Designing a minibinder for an FBD domain-containing protein from Fagales

The starting design is a 76-residue minibinder that sits against its target, an FBD domain-containing protein from Fagales, using strands and a helix.

Target sequence: MVPNIQSRQALTYAVEVAELLPHMPIFKNLEYLAFDESLVNLDSVALLKILQKSPCLKTMEFYGEINLSLDCERNDRILDPVPPCFLSQLNCIKVCNYEGDEKELSAVKILLKNAVALDKMVITCSHHFVEDLENLKKVHEQLLKLRRGSKHCELVFDLYLS

Starting design: MAITIAEQVLYNEETKRYYAVWSITIYDEDTGEKLLNIKLYDDAFGGYETEEEAEKRSDEMFELMEEAVEEYEKSR

Predicted complex (target, then binder):
């Protein structure tokens, strides 16, 4: 079954995906990745492999939540080895629909630590925070405390994207 | 596990240019659960003046991905 994709051409293969991805071409002109999933696990091997194939990437945008797997026991191995784009080209990360739970905060922490060329991280909190401004303030303060691998990284905190 | 590779061309009303876009979807073929769905946007050249130029670009990368999968399948 082909996933819900509106496209000119699509092909589907039943394969060992982790073994296939190293063989994919280098996306040498790719500057923008968007993740349409409601939830993206930052410790995904597939994600790491795609990032390694994207040396000129400038922007990543997560439309849903990001988190870490419950089964991940070594957080220092996430994004290991650090993708080359994180060291030079990746200057903007956008996180939409931020819910503020502990796994999501941990995922943001790892992104900020490893994206050493980052100019800006834009975090847009989910609509739910409109009804709980005290929690919104707490979440903002938690994010401001995070260490940044990039000295000039600006944290843009937004409640409403409409 | 399954992987879907796809390509499309999008028109941007602000720039009035056409863009090549690829997608990679990884899912559990038994349950249909999407594990990763990524759109890759070719923005390096500010887009293309004509739809045909963008289509040629998106076809080129799609063919490279198709070749990679086919070579992998043969090596198994």
């Amino acid at each position: 079954m082909v996933p819900n994709i509106q496209s000119r051409q699509a092909l589907t293969y039943a394969v060992e995906v982790a073994e296939l991805l190293p063989h994919m071409p280098i996306f040498k002109n790719l500057e923008y990745l968007a993740f349409d999933e409601s939830l993206v696990n930052l410790d995904s091997v597939a994600l790491l492999k795609i990032l390694q194939k994207s040396p000129c990437l400038k922007t990543m945008e997560f439309y849903g939540e990001i988190n870490l797997s419950l089964d991940c026991e070594r957080n220092d191995r996430i994004l290991d080895p650090v993708p080359p784009c994180f060291l030079s080209q990746l200057n903007c990360i956008k996180v939409c629909n931020y819910e503020g739970d502990e796994k999501e905060l941990s995922a943001v922490k790892i992104l900020l630590k490893n994206a050493v060329a980052l100019d800006k991280m834009v975090i847009t909190c989910s609509h739910h925070f409109v009804e709980d401004l005290e929690n919104l303030k707490k979440v903002h303060e938690q994010l401001l405390k995070l260490r940044r691998g990039s000295k000039h990284c600006e944290l843009v905190f937004d409640l409403y994207l409409s | 596990m399954a992987i879907t590779i796809a390509e499309q061309v999008l028109y941007n009303e602000e720039t009035k240019r056409y863009y090549a876009v690829w997608s990679i979807t990884i899912y559990d073929e038994d349950t249909g659960e999407k594990l990763l769905n990524i759109k890759l946007y070719d923005d390096a050249f500010g887009g293309y003046e004509t739809e045909e130029e963008a289509e040629k670009r998106s076809d080129e990368m799609f063919e490279l991905m198709e070749e990679a999968v086919e070579e992998y399948e043969k090596s198994r």

The binder's first strand pairs with the target backbone from R8 to Y13, and its third strand pairs with target Y32, A34 and D36. Its helix runs from target R8 across L11 and on to L20, M24 and P25. Every structure and binding outcome here comes from computation, not experiment. Each mutant is built on the running best, initially the starting design, and replacements always refer to the binder.

Mutant 1. As a variant of the running best, A2Y+I3V+E7S+Y72F is predicted to be a weaker binder. Binder Y2 gains packing on target T12 and A14, while V3 trades packing on target Y13 for V15. Binder F72 keeps the tyrosine's neighbours. Serine at position 7 preserves the strand pairing but gives up the salt bridge to target R8, a plausible cost that cannot be separated from the other replacements.

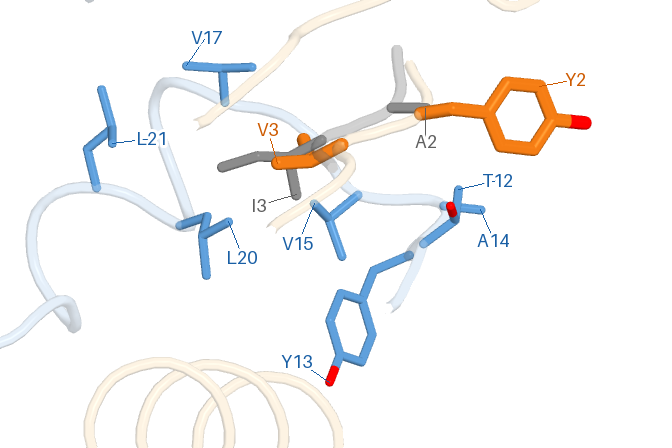
Binder I3V and A2Y near target T12, Y13, A14, V15 and L20, with old side chains gray, new ones orange and target residues blue. In every panel, a dashed line is a polar contact in that particular model; the text counts only contacts that most of the models share.

Mutant 2. Were the binder to take on Y41M, the predicted result would be a loss of binding. Binder Y41, in the third strand, pairs with the backbone of target Y32 and packs against that residue. The mutant cannot be placed reliably on the target. Methionine can make the same backbone hydrogen bonds, so the missing ring is the likelier problem.

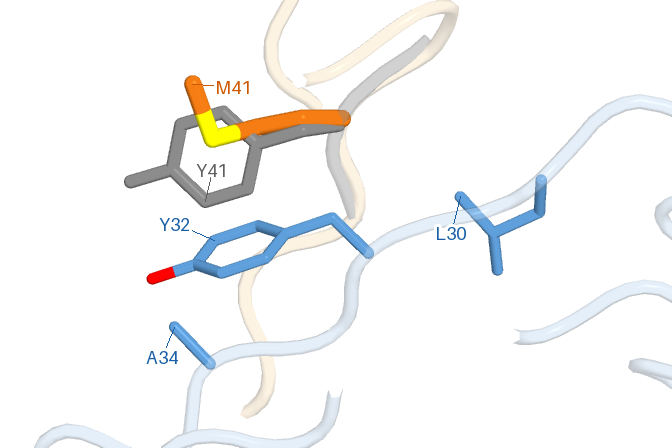
Binder Y41M with target L30, Y32 and A34.

Mutant 3. Versus the running best, the S23H+I26M+L36S+L64M variant is predicted to be much the weaker binder. Binder S23 has no stable target partner, but I26 rests on target V17, L36 on target F35 and A46, and L64 on target P25. Putting a small polar serine against hydrophobic residues looks costly, though with four replacements and no trustworthy model of the complex, that remains a guess.

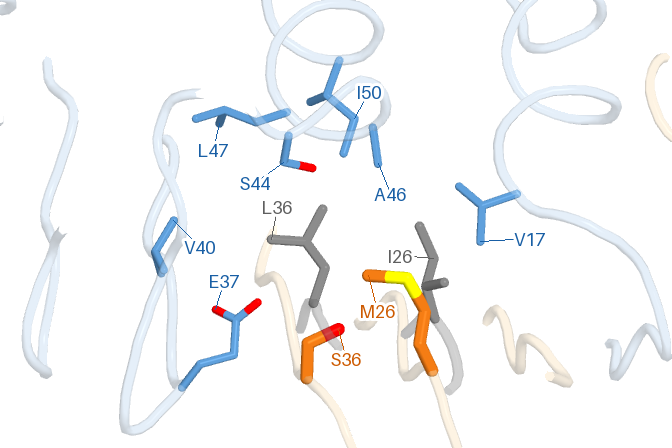
Binder L36S and I26M with target V17, A46, L47 and I50.

Mutant 4. Think of L64E as a predicted downgrade to binding. The binder's helix loses a leucine that lies against the nonpolar ring of target P25 and acquires a negative charge. The mutant's position on the target is uncertain, so we can say only that this binder, as it stands, appears to accommodate the exchange poorly.

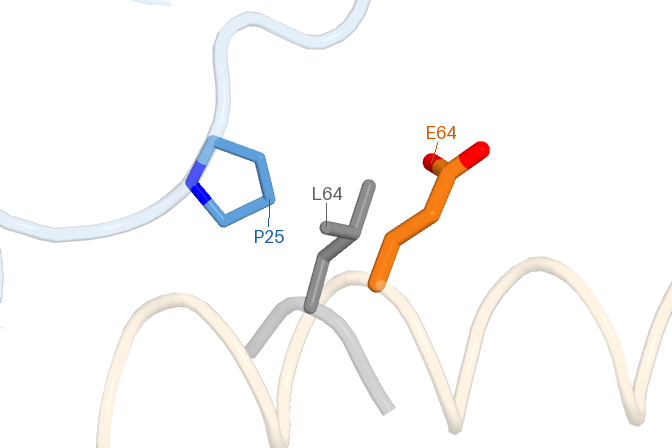
Binder L64E beside target P25.

Mutant 5. As a variant of the running best, I38A is predicted to be a far stronger binder. Isoleucine in the third strand touches target L33, F35 and I50, whereas alanine packs only on F35. Nearby, however, binder K34 gains a salt bridge and binder N37 a hydrogen bond, both to target D36. Removing a branched side chain may let the strand settle more comfortably against the target. I38A is carried forward.

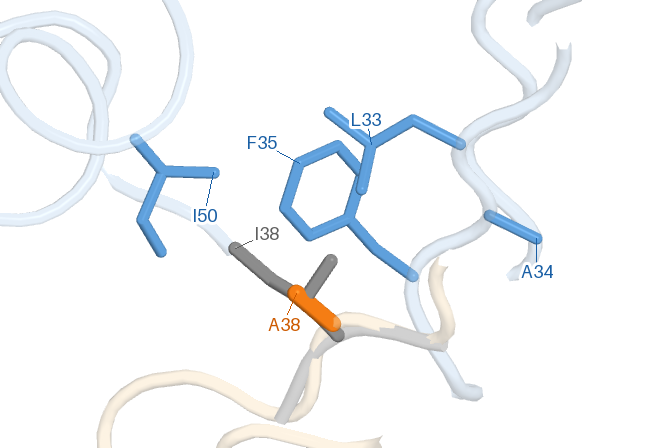
Binder I38A with target L33, A34, F35 and I50.

Mutant 6. Were the binder to take on S23E, the expected result would be a loss of binding. Neither serine nor glutamate at this second-strand position holds a lasting target contact. Elsewhere, binder I5 loses its packing on target Y13, A68 its packing on target M24, and N37 a hydrogen bond to target D36. The effect seems indirect, and the contacts do not reveal its cause.

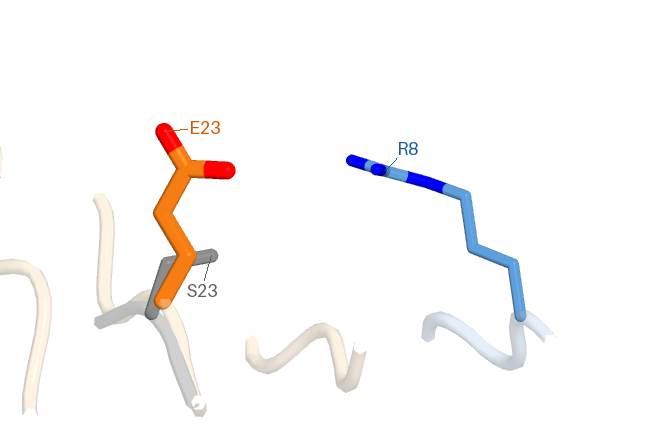
Binder S23E with target R8.

Mutant 7. Versus the running best, the L40W+Y41W+E66M+V69E variant is predicted to be by far the weaker binder. Binder L40 sits among target F27, L30 and L33, with Y41 on target Y32. In the helix, binder E66 touches target L11, and V69 touches target Y13 and L20. No dependable arrangement emerges for the mutant. Adjacent tryptophans could crowd the strand, and E69 could bury a charge, but neither explanation is tested alone.

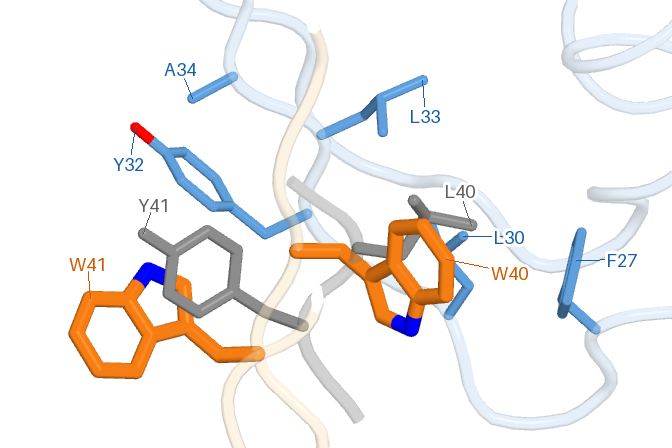
Binder L40W and Y41W with target F27, L30, Y32 and L33.

Mutant 8. Think of L36F as a downgrade to modelled binding. Binder L36 touches target F35, V40 and A46. Phenylalanine leaves V40 and reaches target L47 and I50, but neighbouring binder N37 loses its hydrogen bonds to target D36, including the backbone pairing. The ring may be prying the strands apart, so a wider reach need not mean a better fit.

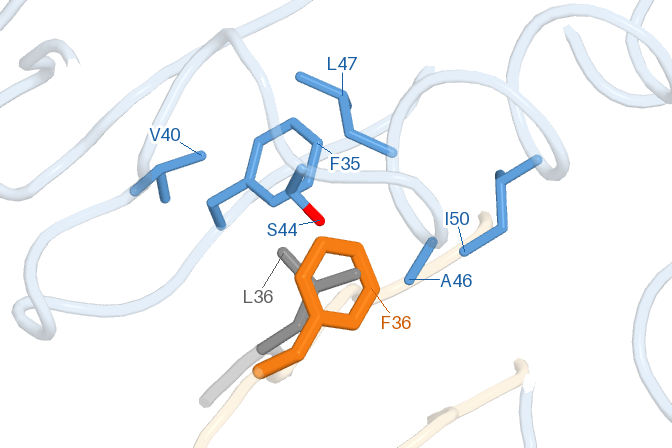
Binder L36F with target F35, V40, A46, L47 and I50.

Mutant 9. As a variant of the running best, Y72V is predicted to be a much weaker binder. Late in the helix, binder Y72 packs on target V15, E19, L20 and H23 and hydrogen-bonds to E19. Valine keeps those neighbours without the hydrogen bond, and binder M1 loses its backbone bond to target V15. A short side chain probably covers this patch less fully than an aromatic ring.

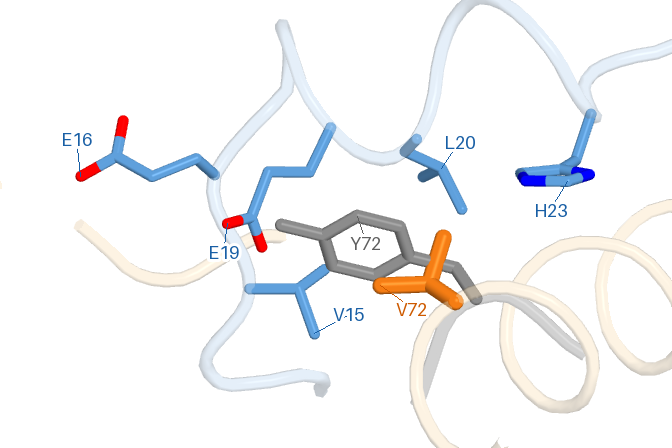
Binder Y72V with target V15, E19, L20 and H23.

Mutant 10. Were the binder to take on F62Q, the predicted result would be a large loss of binding. From the helix, binder F62 lies across target Q9, A10 and L11, while glutamine touches only L11. Binder W22 gains packing on target F27, but binder N37, A44 and F45 all lose contacts. A flexible polar side chain seems a poor substitute for a broad hydrophobic face.

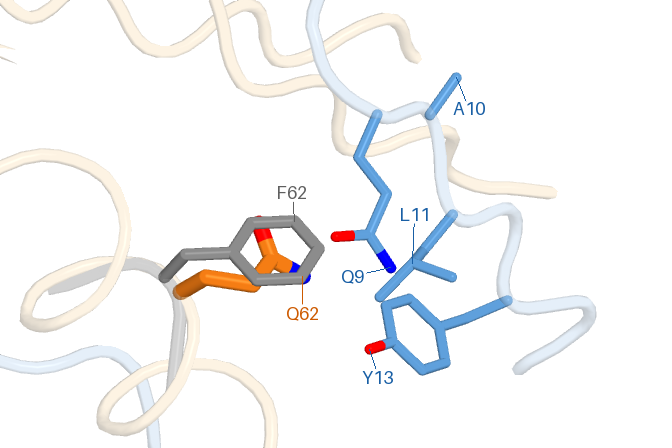
Binder F62Q with target Q9, A10, L11 and Y13.

Mutant 11. Versus the running best, the L40G+D43N+L64E+Y72F variant is probably the stronger binder in the model. Glycine gives up most of binder L40's packing. Binder N43 removes a negative charge near target E31 and forms a backbone hydrogen bond with target N29. Binder E64 stays on target P25 and forms a salt bridge with target K28. Binder F72 loses the hydrogen bond to target E19 and exchanges target V15 for Y13.

Relief of charge repulsion is an attractive explanation, but no single replacement can claim the credit. Notice that L64E, unfavourable alone in an earlier background, is tolerated in this company. All four are carried forward.

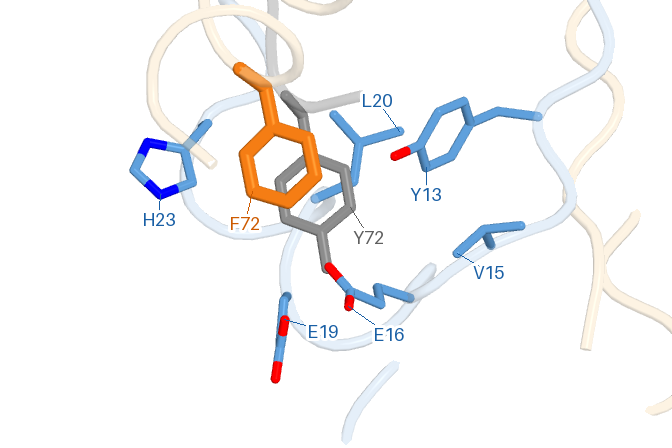
Binder Y72F with target Y13, V15, E19, L20 and H23.

Mutant 12. Think of K34Q+L36F+E55K+S58E as a major predicted downgrade to binding. Binder Q34 loses the salt bridge to target D36, and F36 again spreads across the target helix at A46, L47 and I50. Binder K55 no longer packs on target R8, perhaps because like charges repel, and E58 finds no steady partner. Binder E7 also loses backbone pairing with R8. Several losses coincide, so the blame cannot be apportioned.

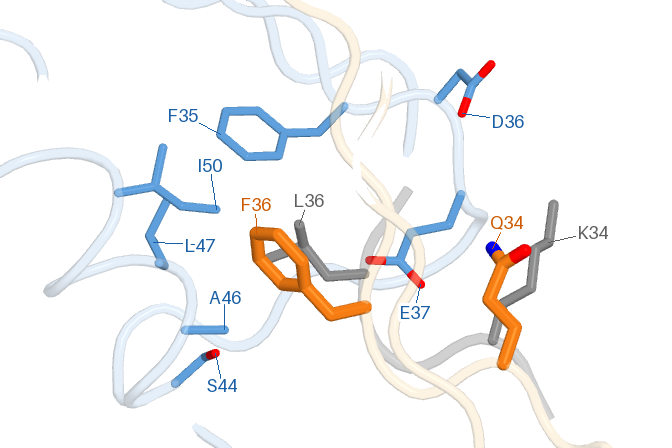
Binder L36F and K34Q with target F35, D36, E37, A46, L47 and I50.

Mutant 13. As a variant of the running best, R57V is predicted to be a stronger binder. The arginine, in the binder's helix, has no persistent target contact, and valine only grazes target N29. Binder A68 gains packing on target M24 while binder M65 loses it on target F27. These small shifts do not explain the gain. R57V is carried forward.

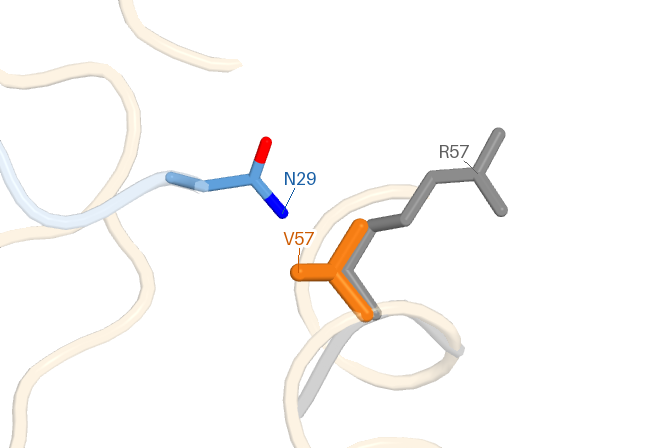
Binder R57V near target N29.

Mutant 14. Were the binder to take on M1G+A44Y+F72Y+E73L, the computed result would be a loss of binding. Binder G1 trades packing on target V17 for a backbone bond to target V15, which binder Y72 and L73 also touch. Binder Y44 adds packing on target Y32. Against these gains, binder A2 and I3 lose some packing, and N43 loses its backbone bond to target N29. The contacts single out no culprit.

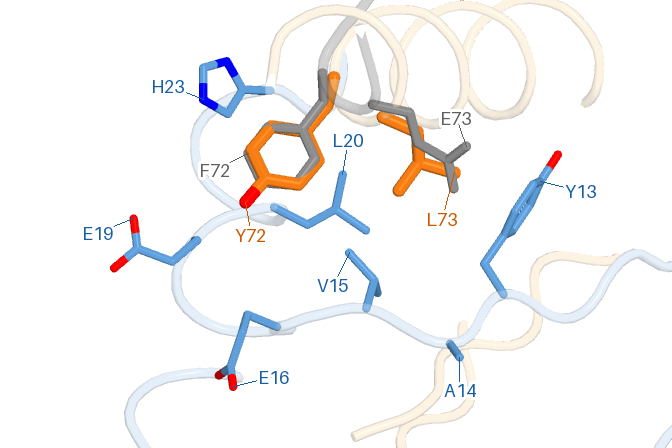
Binder F72Y and E73L with target Y13, V15, E19, L20 and H23.

Mutant 15. Versus the running best, the A44Y variant is predicted to be about as good a binder. This loop residue keeps its hydrogen bond to target E31 and gains packing on target Y32, just as neighbouring binder F45 loses it. One ring apparently substitutes for another. The result suggests that mutant 14 owes its loss to the other replacements or their combination. The running best keeps alanine.

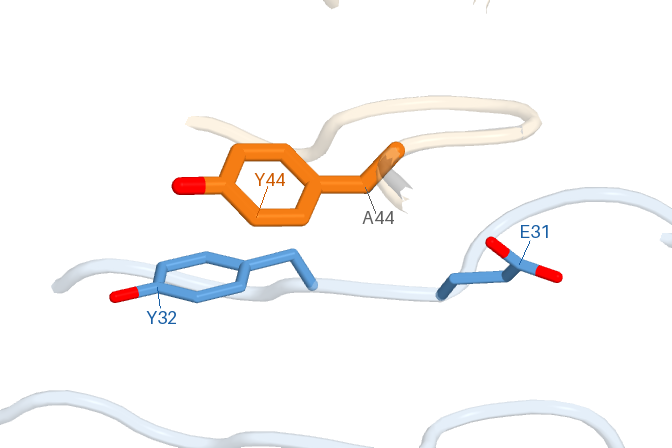
Binder A44Y with target E31 and Y32.

Mutant 16. Think of F62S as a predicted downgrade to binding. Like glutamine earlier, serine keeps contact with target L11 but loses Q9 and A10. The binder's first strand also shifts: I3 pairs with target V15 instead of Y13, and T4 loses its hydrogen bond to target T12. Both replacements at position 62 point to a need for the ring's hydrophobic coverage.

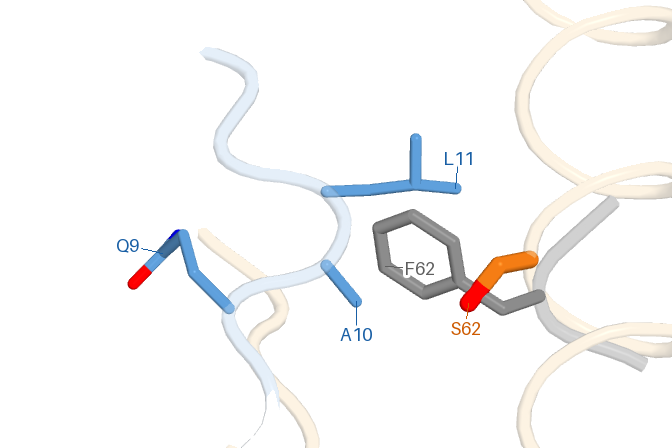
Binder F62S with target Q9, A10 and L11.

Mutant 17. As a variant of the running best, E7K is expected to be a weaker binder. Binder E7 pairs with the backbone of target R8 and Q9 and forms a salt bridge with R8. Lysine holds on only to Q9, and binder E55 and D59 lose their contacts with R8 too. The reversed charge probably drives the arginine away from this acidic cluster.

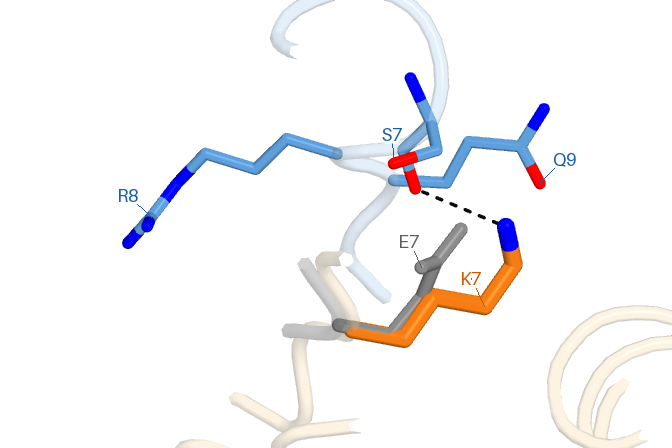
Binder E7K with target S7, R8 and Q9.

The overall best is mutant 13, which carries I38A+L40G+D43N+R57V+L64E+Y72F. Its interface is modelled with confidence, and it is predicted to bind far better than the starting design.

Final design: MAITIAEQVLYNEETKRYYAVWSITIYDEDTGEKLLNAKGYDNAFGGYETEEEAEKVSDEMFEEMEEAVEEFEKSR

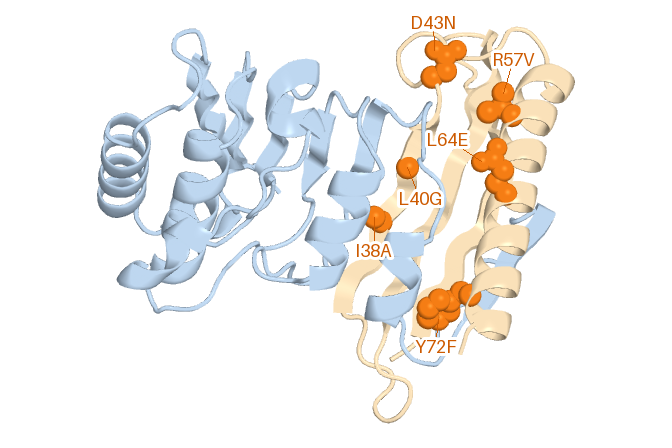
The whole final complex, with the target pale blue, the binder pale orange and side chains that differ from the start as orange spheres.

What does this target want from a binder? The predictions favour backbone pairing along both target strands, through binder positions 3, 5 and 7 on one side and 37, 39 and 41 on the other. They favour a small side chain at binder position 38 and leucine over phenylalanine at 36, both of which appear to preserve the hydrogen bonds to target D36. Aromatic rings suit binder position 41 against target Y32, position 62 across target Q9 to L11, and position 72 beside target L20 and H23.

The preferred charges complement the target: binder E7 and D59 face target R8, and binder K34 faces target D36. Valine is favoured over arginine at binder position 57, for unclear reasons, while G40, N43, E64 and F72 are supported only as a group. The predictions advise against a positive charge near target R8, glutamate at binder position 23, smaller or polar substitutes for the interface rings, and added bulk that disturbs the strand pairing.